# Tuning an antibody against a bacterial cytoskeletal protein

The target is a polymer-forming cytoskeletal protein from bacteria, or possibly one domain of it. Its binding site lies mostly on beta strands, where charged side chains flank small and polar ones.

Target sequence: MANIGKSITLKGDLSGNEDLVIEGHIEGRVDLPNNQLTIGANGSCAAEVHAKTVVVVGKVTGNVTASERIEIQATGLVNGDVSAPRLIVQEGAVVNGSIEMGAKAKASQAAAAGASSGPVPIGEKKALA

Starting antibody Fv: VH: QVQLVQSGAEVKKPGASVKVSCKASGYTFTSYFINWMRQAPGQGLEWMGWIDPRSGRIKYADKFQGRVTFTLDTSISTAYMELSRLRSDDTAVYYCARSETGVNPFDYWGQGTLVTVSS VL: DVVMTQSPLSLPVTLGQPASISCRSSQSLQLHEDLNFLHWYLQKPGQSPQLLIYKASNRASGVPDRFSGSGSGTDFTLKISRVEAEDVGVYYCMQSFFSPLTFGQGTKLEIK

Folding the sequences together gives this model.
């Protein structure tokens, strides 16, 4: 498990294969496809966030995508859209944005992963038609 | 040198659709969002939404939901905005602009595309 | 929607004099003490908007140091220490913290 301490500010792309706790400030992108990201109580992200599991205790402004689960704890704040098969929102948590969960989140994430070259049919309804 | 080059001016009748293109060069197209704005003559700027070429995600401003469609052709680094059921008050200059994420400023803008809707 | 209110809307200025433009947000744009999602653009006559100041106080690349931004939370200010002829145009503030992204009404700066 890695930790970014509360005095650290990082701008850029953060990726890896470890669980990560952020108590500092991140701007840019976070990509932990096989691991848990925790934004701690002192942490903030202005980032596009992707992980296996995301736990928000602090603040995120940006879009949060998890392949398994997002948990927004009582003090957590997300300004942006969230997408995960499972979503836990504790009493007191705030999400200012759209929420996509369950089978729809799985389908949306699978479609994005599979359509890397050529035109992407963006904003269209799921592959229903 | 980062550049966003938009398609040329268009004249449309009410009820028609318009599709504006925005061709990006000088950077990795999938690393930045494309935002769309418009500006009616003599008026301020209005955000229409963004598209993320990396994830394929889109956000439309509620005002345009149901009338606007954003698409991409990543093979030619081009974004498209289509606005349907045009009205006279859709007459505006339409801009594309890039941003690092959906919460970042617009550091490079296209030159704008005038769309005139007249009967 | 977050309302961005600029003042003044019209700003005639004598060359070489300072100018100041206010932008007020209906909600706080602050993520933490040094990070506010408020940006300033200049649209010169006949041109596309160009980024001047991002995240309240950071000058964009190529922007002269006579431009400065300040403020936090809901109240923000753009200052020009000595107005030059090339500064003529419409100035917009924009917030990117909440969706939809919203602009102020614009401040038209003119040389009088």
């Amino acid at each position: 498990m890695a930790n970014i301490g509360k005095s650290i500010t990082l701008k850029g792309d953060l990726s890896g294969n470890e669980d990560l706790v952020i108590e500092g400030h991140i701007e840019g992108r976070v990509d932990l496809p096989n691991n848990q990201l925790t934004i701690g109580a002192n942490g903030s992200c202005a980032a596009e966030v992707h992980a296996k599991t995301v736990v928000v205790v602090g603040k995120v402004t940006g879009n949060v995508t998890a392949s398994e689960r997002i948990e927004i704890q009582a003090t957590g704040l997300v300004n942006g859209d969230v997408s995960a098969p499972r979503l836990i929102v504790q009493e007191g948590a705030v999400v200012n944005g759209s929420i996509e969960m369950g089978a729809k989140a799985k389908a949306s994430q699978a479609a994005a992963a599979g359509a890397s070259s050529g035109p992407v049919p963006i904003g269209e309804k799921k592959a229903l038609a | 040198q980062v550049q966003l080059v938009q398609s040329g001016a268009e004249v449309k009748k009410p009820g028609a659709s318009v599709k504006v293109s925005c061709k990006a060069s000088g950077y990795t197209f999938t690393s930045y969002f494309i935002n769309w704005m418009r500006q009616a003559p003599g008026q301020g700027l209005e955000w229409m939404g963004w598209i993320d070429p990396r994830s394929g995600r889109i956000k439309y401003a509620d005002k345009f939901q149901g009338r606007v469609t954003f698409t991409l052709d990543t093979s030619i680094s081009t974004a498209y905005m289509e606005l349907s059921r045009l009205r006279s008050d859709d007459t505006a200059v339409y801009y594309c602009a890039r941003s690092e994420t959906g919460v970042n400023p617009f550091d490079y803008w296209g030159q704008g595309t005038l769309v005139t809707v007249s009967s | 929607d977050v309302v961005m209110t600029q003042s003044p809307l019209s700003l005639p200025v004598t060359l070489g004099q300072p100018a100041s433009i206010s932008c007020r947000s209906s909600q706080s744009l602050q993520l933490h003490e040094d990070l506010n999602f408020l940006h300033w653009y200049l649209q010169k006559p006949g041109q596309s908007p160009q980024l001047l100041i991002y995240k309240a106080s950071n000058r964009a690349s190529g922007v002269p140091d006579r431009f400065s931004g300040s403020g936090s939370g809901t109240d923000f200010t753009l200052k020009i220490s000595r107005v030059e002829a090339e500064d003529v145009g419409v100035y917009y503030c924009m917030q990117s913290f909440f969706s939809p992204l919203t602009f102020g009404q614009g401040t038209k700066l003119e040389i009088k």

Binder residues are marked HC (heavy chain) or LC (light chain) and numbered sequentially along each chain; unmarked residues are the target's. All structures and outcomes here are computed, not measured. Each step is made from, and compared with, the best design so far, called the reference.

## LC F98->S

LC F98 only grazes N79 and N96, so what happens when it shrinks to serine? Predicted binding is unchanged, and the reference stays. Serine still brushes N79, and the ring probably contributes little.

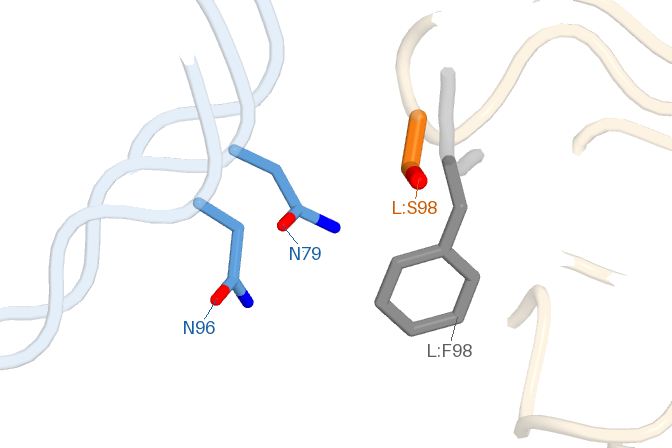
LC F98->S near N79 and N96, with the old side chain gray, the new one orange and target residues blue. Only one of the repeated predictions is pictured each time, with dashes for its possible hydrogen bonds; the description keeps to bonds found in a majority of the models.

## HC R54->Q and LC F37->T

HC R54 lies against R29, another positive residue, and LC F37 rests on A46. How do glutamine and threonine fare? The pair is predicted to be deleterious. Glutamine hydrogen-bonds to R29, but threonine loses A46, and the shifted binder gives up aromatic contacts with E48 and N63. Lost packing may outweigh the new bond.

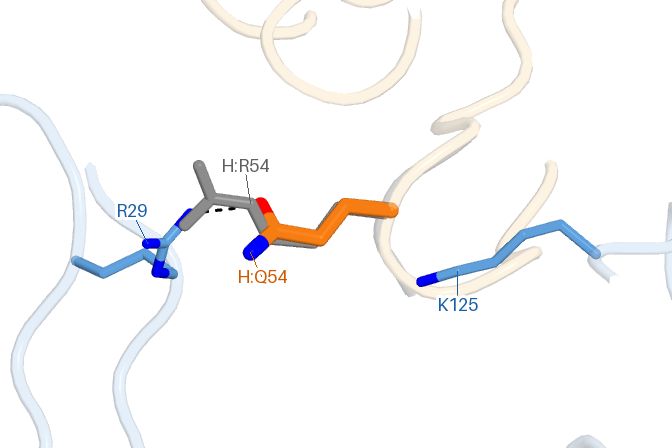
HC R54->Q near R29 and K125, with the old binder overlaid on the new pose.

## LC F37->Y

What does adding just a hydroxyl to the ring on A46 do? It brings a large predicted loss. Tyrosine still meets A46, but the binder moves, breaking the HC K59 hydrogen bond to S98 and parting LC L35 from E27. The hydroxyl may be hard to accommodate here.

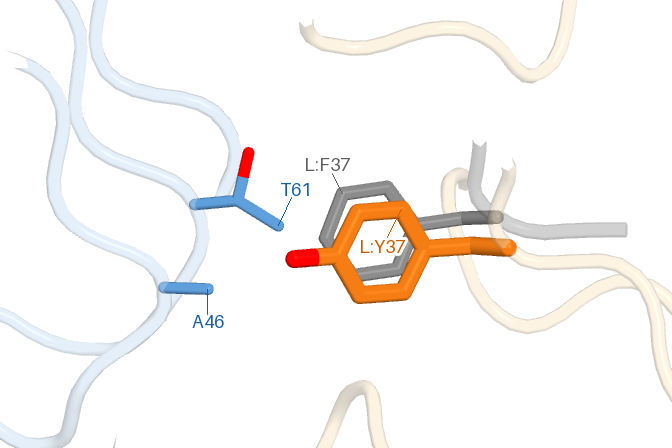
LC F37->Y beside A46 and T61.

## HC G102->Y and LC F98->H

HC G102 hardly reaches E48, and LC F98 skims N79 and N96. Do polar rings suit these positions? Predicted binding is reduced. Tyrosine lies against G62 and N63 and hydrogen-bonds to the N79 backbone, while histidine grazes N79. These contacts do not explain the loss.

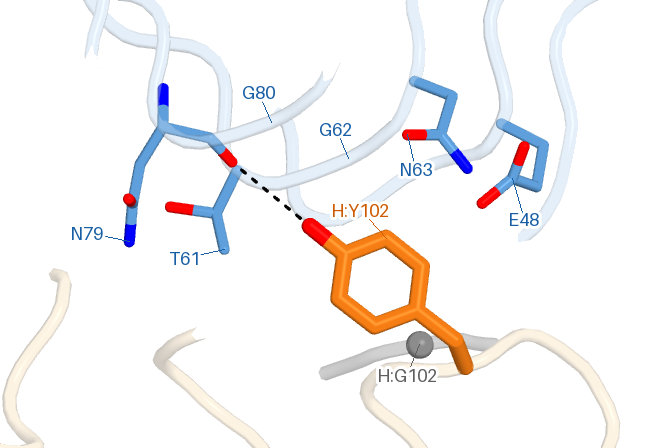
HC G102->Y among E48, G62, N63 and N79.

## HC R57->N and LC L31->W

HC R57 forms a salt bridge with the target's E100, while LC L31 covers S44, A46, K59 and T61. What follows from asparagine and tryptophan? The result is a predicted loss. Tryptophan hydrogen-bonds to S44 and spans K59, V60, T61 and L77, but asparagine holds nothing steadily, and nearby packing on A46 and T61 is disturbed. Either the missing bridge or the bulky ring could be responsible.

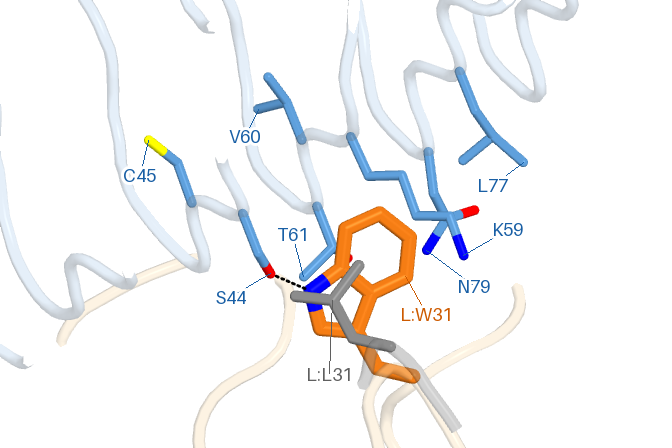
LC L31->W against S44, K59, V60, T61 and L77.

## HC S31->W and LC K55->A

The HC S31 backbone hydrogen-bonds to R29, and LC K55 pairs with E27. How does the design take tryptophan and alanine? Predicted binding is sharply reduced. The backbone bond survives, but alanine cannot form the salt bridge. That is the likelier cause, though tryptophan's bulk may contribute.

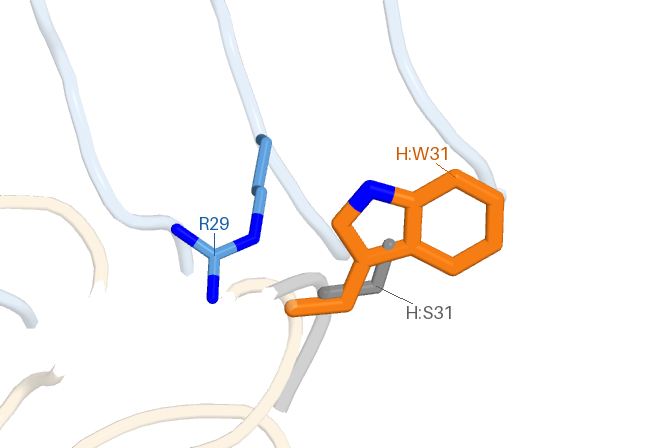
HC S31->W beside R29.

## HC R54->W and HC K59->Y

HC R54 leans on R29, while HC K59 pairs with D81 and hydrogen-bonds to S98. Can aromatics stand in for both? They are predicted to be strongly deleterious. The binder cannot be placed reliably, so its new contacts are unknown. Removing the charge opposite D81 is one plausible cost.

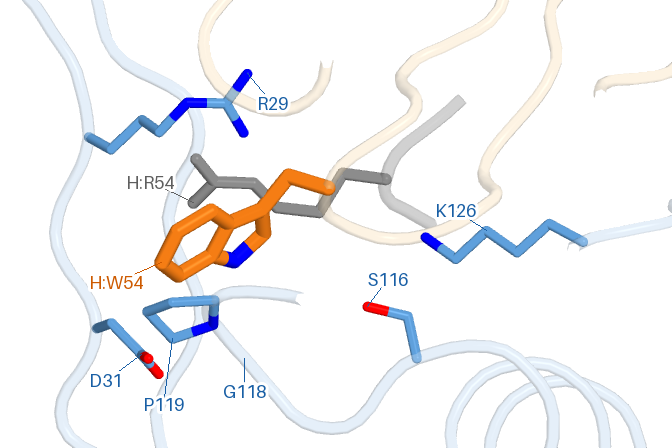
HC R54->W with R29 and D31.

## HC G102->S

What if HC G102, at the fringe of E48, becomes serine? This replacement is predicted to be beneficial and enters the reference. Serine hydrogen-bonds to E48 and N63 and adds a backbone bond to E48. HC T101 also gains G28, and HC D52 is no longer close to the like-charged E48. A small hydroxyl seems well placed between these polar partners.

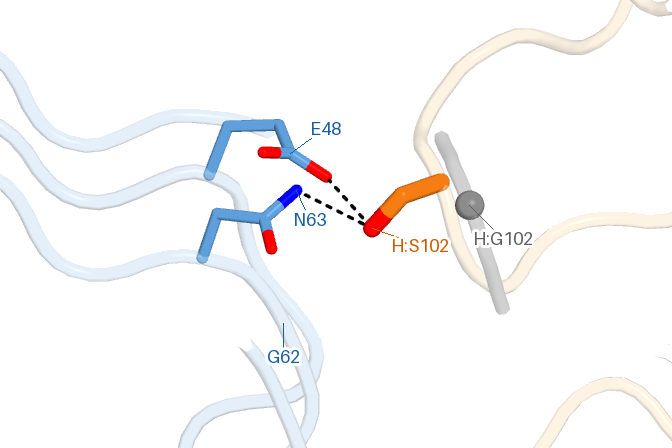
HC G102->S with E48, G62 and N63.

## HC R54->K and HC S102->R

HC R54 now pairs with D13 while touching R29, and HC S102 bonds to E48 and N63. What do lysine and arginine bring? Together they are predicted to be neutral, and neither is kept. Lysine pairs with D31, while arginine retains the backbone bond to E48, meets G62 and hydrogen-bonds to N79. LC L31 loses packing, however, so gains and losses may cancel.

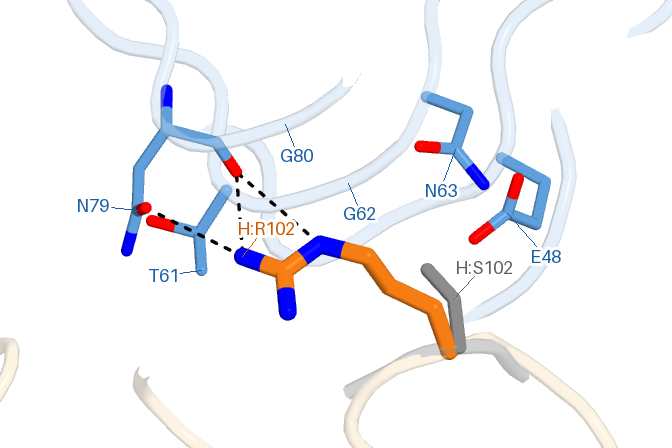
HC S102->R among E48, G62, N63 and N79.

## HC S55->N and LC L35->I

HC S55 brushes A112, and LC L35 sits against E27. Do conservative replacements matter here? They give a predicted loss. Asparagine only skims A112 and A113, and isoleucine moves onto H25. LC H32 loses H25 and LC L31 loses S44 and A46, suggesting that the branching of isoleucine unsettles this loop.

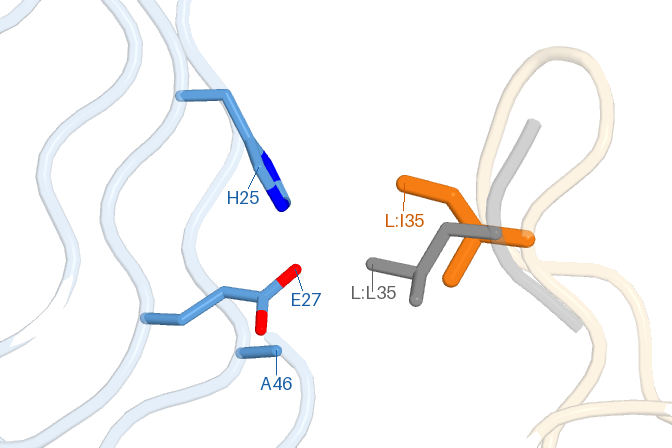
LC L35->I near H25, E27 and A46.

## LC L31->F and LC S96->T

LC L31 touches S44, A46 and K59, whereas LC S96 has no lasting target contact. How do phenylalanine and threonine compare? Predicted binding is improved, and both join the reference. Phenylalanine keeps leucine's partners and adds C45, V60 and T61, while LC F97 gains a backbone hydrogen bond to N79. A flat ring probably suits this strand surface, though threonine, still off the target, could help indirectly.

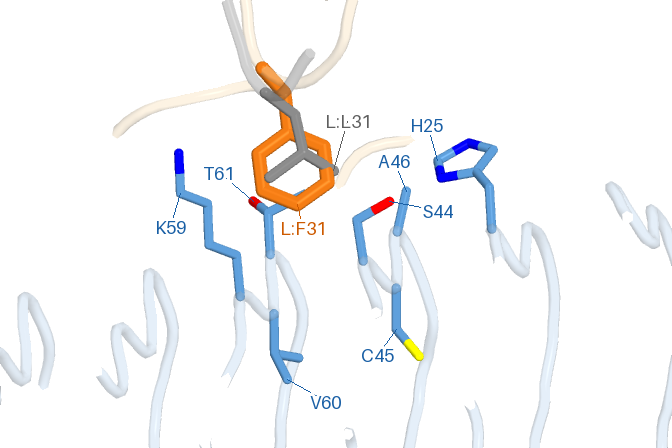
LC L31->F over S44, C45, A46, K59, V60 and T61.

## HC R54->D and HC T101->K

HC R54 remains beside R29, and HC T101 rests on G28 and E48. What comes of offering R29 and E48 opposite charges? The predicted loss is large. Neither new residue forms a salt bridge: aspartate leaves the target, and lysine merely touches E48. The shifted binder also loses aromatic packing on E48 and N63 and a bridge from HC D52 to R29, which may explain the cost.

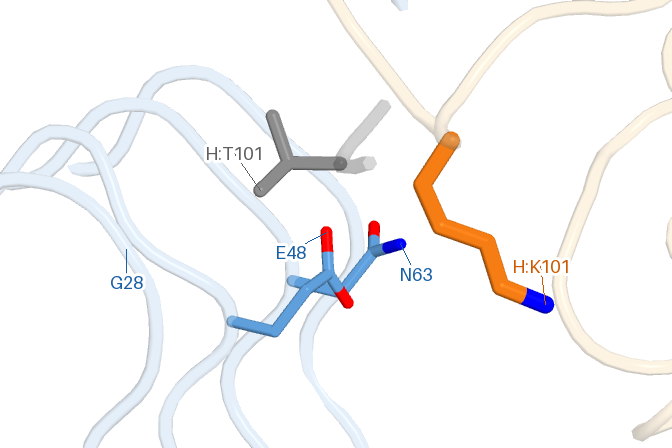
HC T101->K near G28, E48 and N63.

## HC S55->T and LC E33->P

HC S55 scarcely meets A112, and LC E33 has no stable target partner. Do threonine and proline make a difference? Predicted binding is about the same, so the reference stands. Threonine and HC R54 reach H50, proline stays clear of the target, and HC D52 loses its bridge to R29, perhaps an even trade.

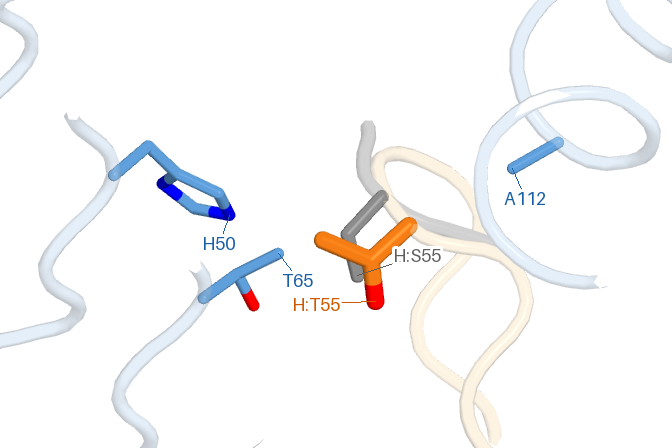
HC S55->T near H50, T65 and A112.

## HC E100->R and HC T101->I

HC E100 sits near the like-charged D13 and makes a backbone hydrogen bond to R29, while HC T101 touches G28 and E48. What do arginine and isoleucine do here? They yield a predicted gain, and both are kept. Arginine pairs with D13, although it loses the backbone bond and lies near the positive R29. Isoleucine extends the packing to A47, and HC R57 regains its bridge to the target's E100. Charge pairing and added nonpolar contact may both help, but their shares cannot be separated.

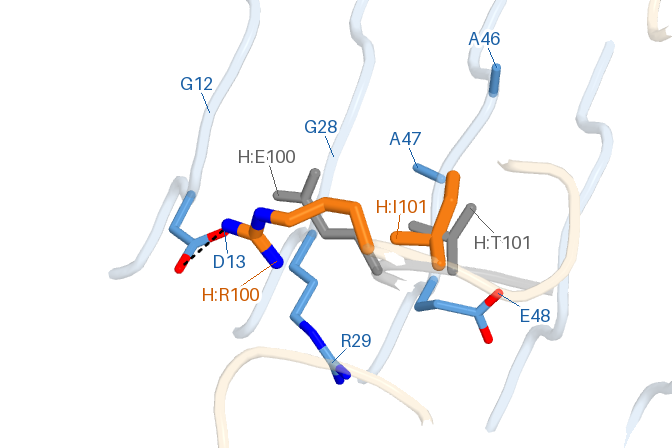
HC E100->R and HC T101->I with D13, G28, R29, A47 and E48.

## The resulting design

The best design carries HC E100->R, HC T101->I, HC G102->S, LC L31->F and LC S96->T. Its predicted binding is greatly improved over the start, and its interface is modelled with confidence.

Final sequence: VH: QVQLVQSGAEVKKPGASVKVSCKASGYTFTSYFINWMRQAPGQGLEWMGWIDPRSGRIKYADKFQGRVTFTLDTSISTAYMELSRLRSDDTAVYYCARSRISVNPFDYWGQGTLVTVSS VL: DVVMTQSPLSLPVTLGQPASISCRSSQSLQFHEDLNFLHWYLQKPGQSPQLLIYKASNRASGVPDRFSGSGSGTDFTLKISRVEAEDVGVYYCMQTFFSPLTFGQGTKLEIK

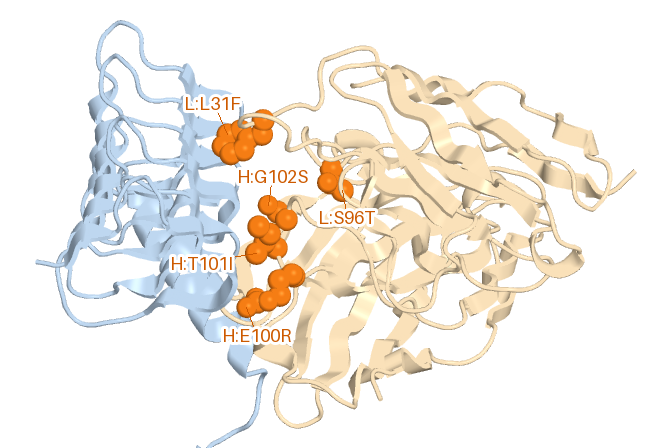
The whole final complex, with the target pale blue, the binder pale orange and replaced side chains as orange spheres.

## What this target wants

The predictions favor positive side chains facing the target's acids: HC R54 at D13 and D31, HC R100 at D13, HC R57 at E100, HC K59 at D81 and LC K55 at E27. They also favor hydrogen bonds from HC S102 to E48 and N63, the only gain traced to a single replacement. Nonpolar packing completes the modelled interface, with HC I101 over G28 and A47, HC F33 and HC W50 on E48 and N63, and LC F31, LC F37 and LC F97 around T61.

The predictions disfavor tyrosine in place of LC F37. Removing positive charge from HC R54, HC R57, HC K59 or LC K55 also accompanies predicted losses, though always alongside another replacement. Finally, they give little reward to new contacts that come at the expense of existing packing.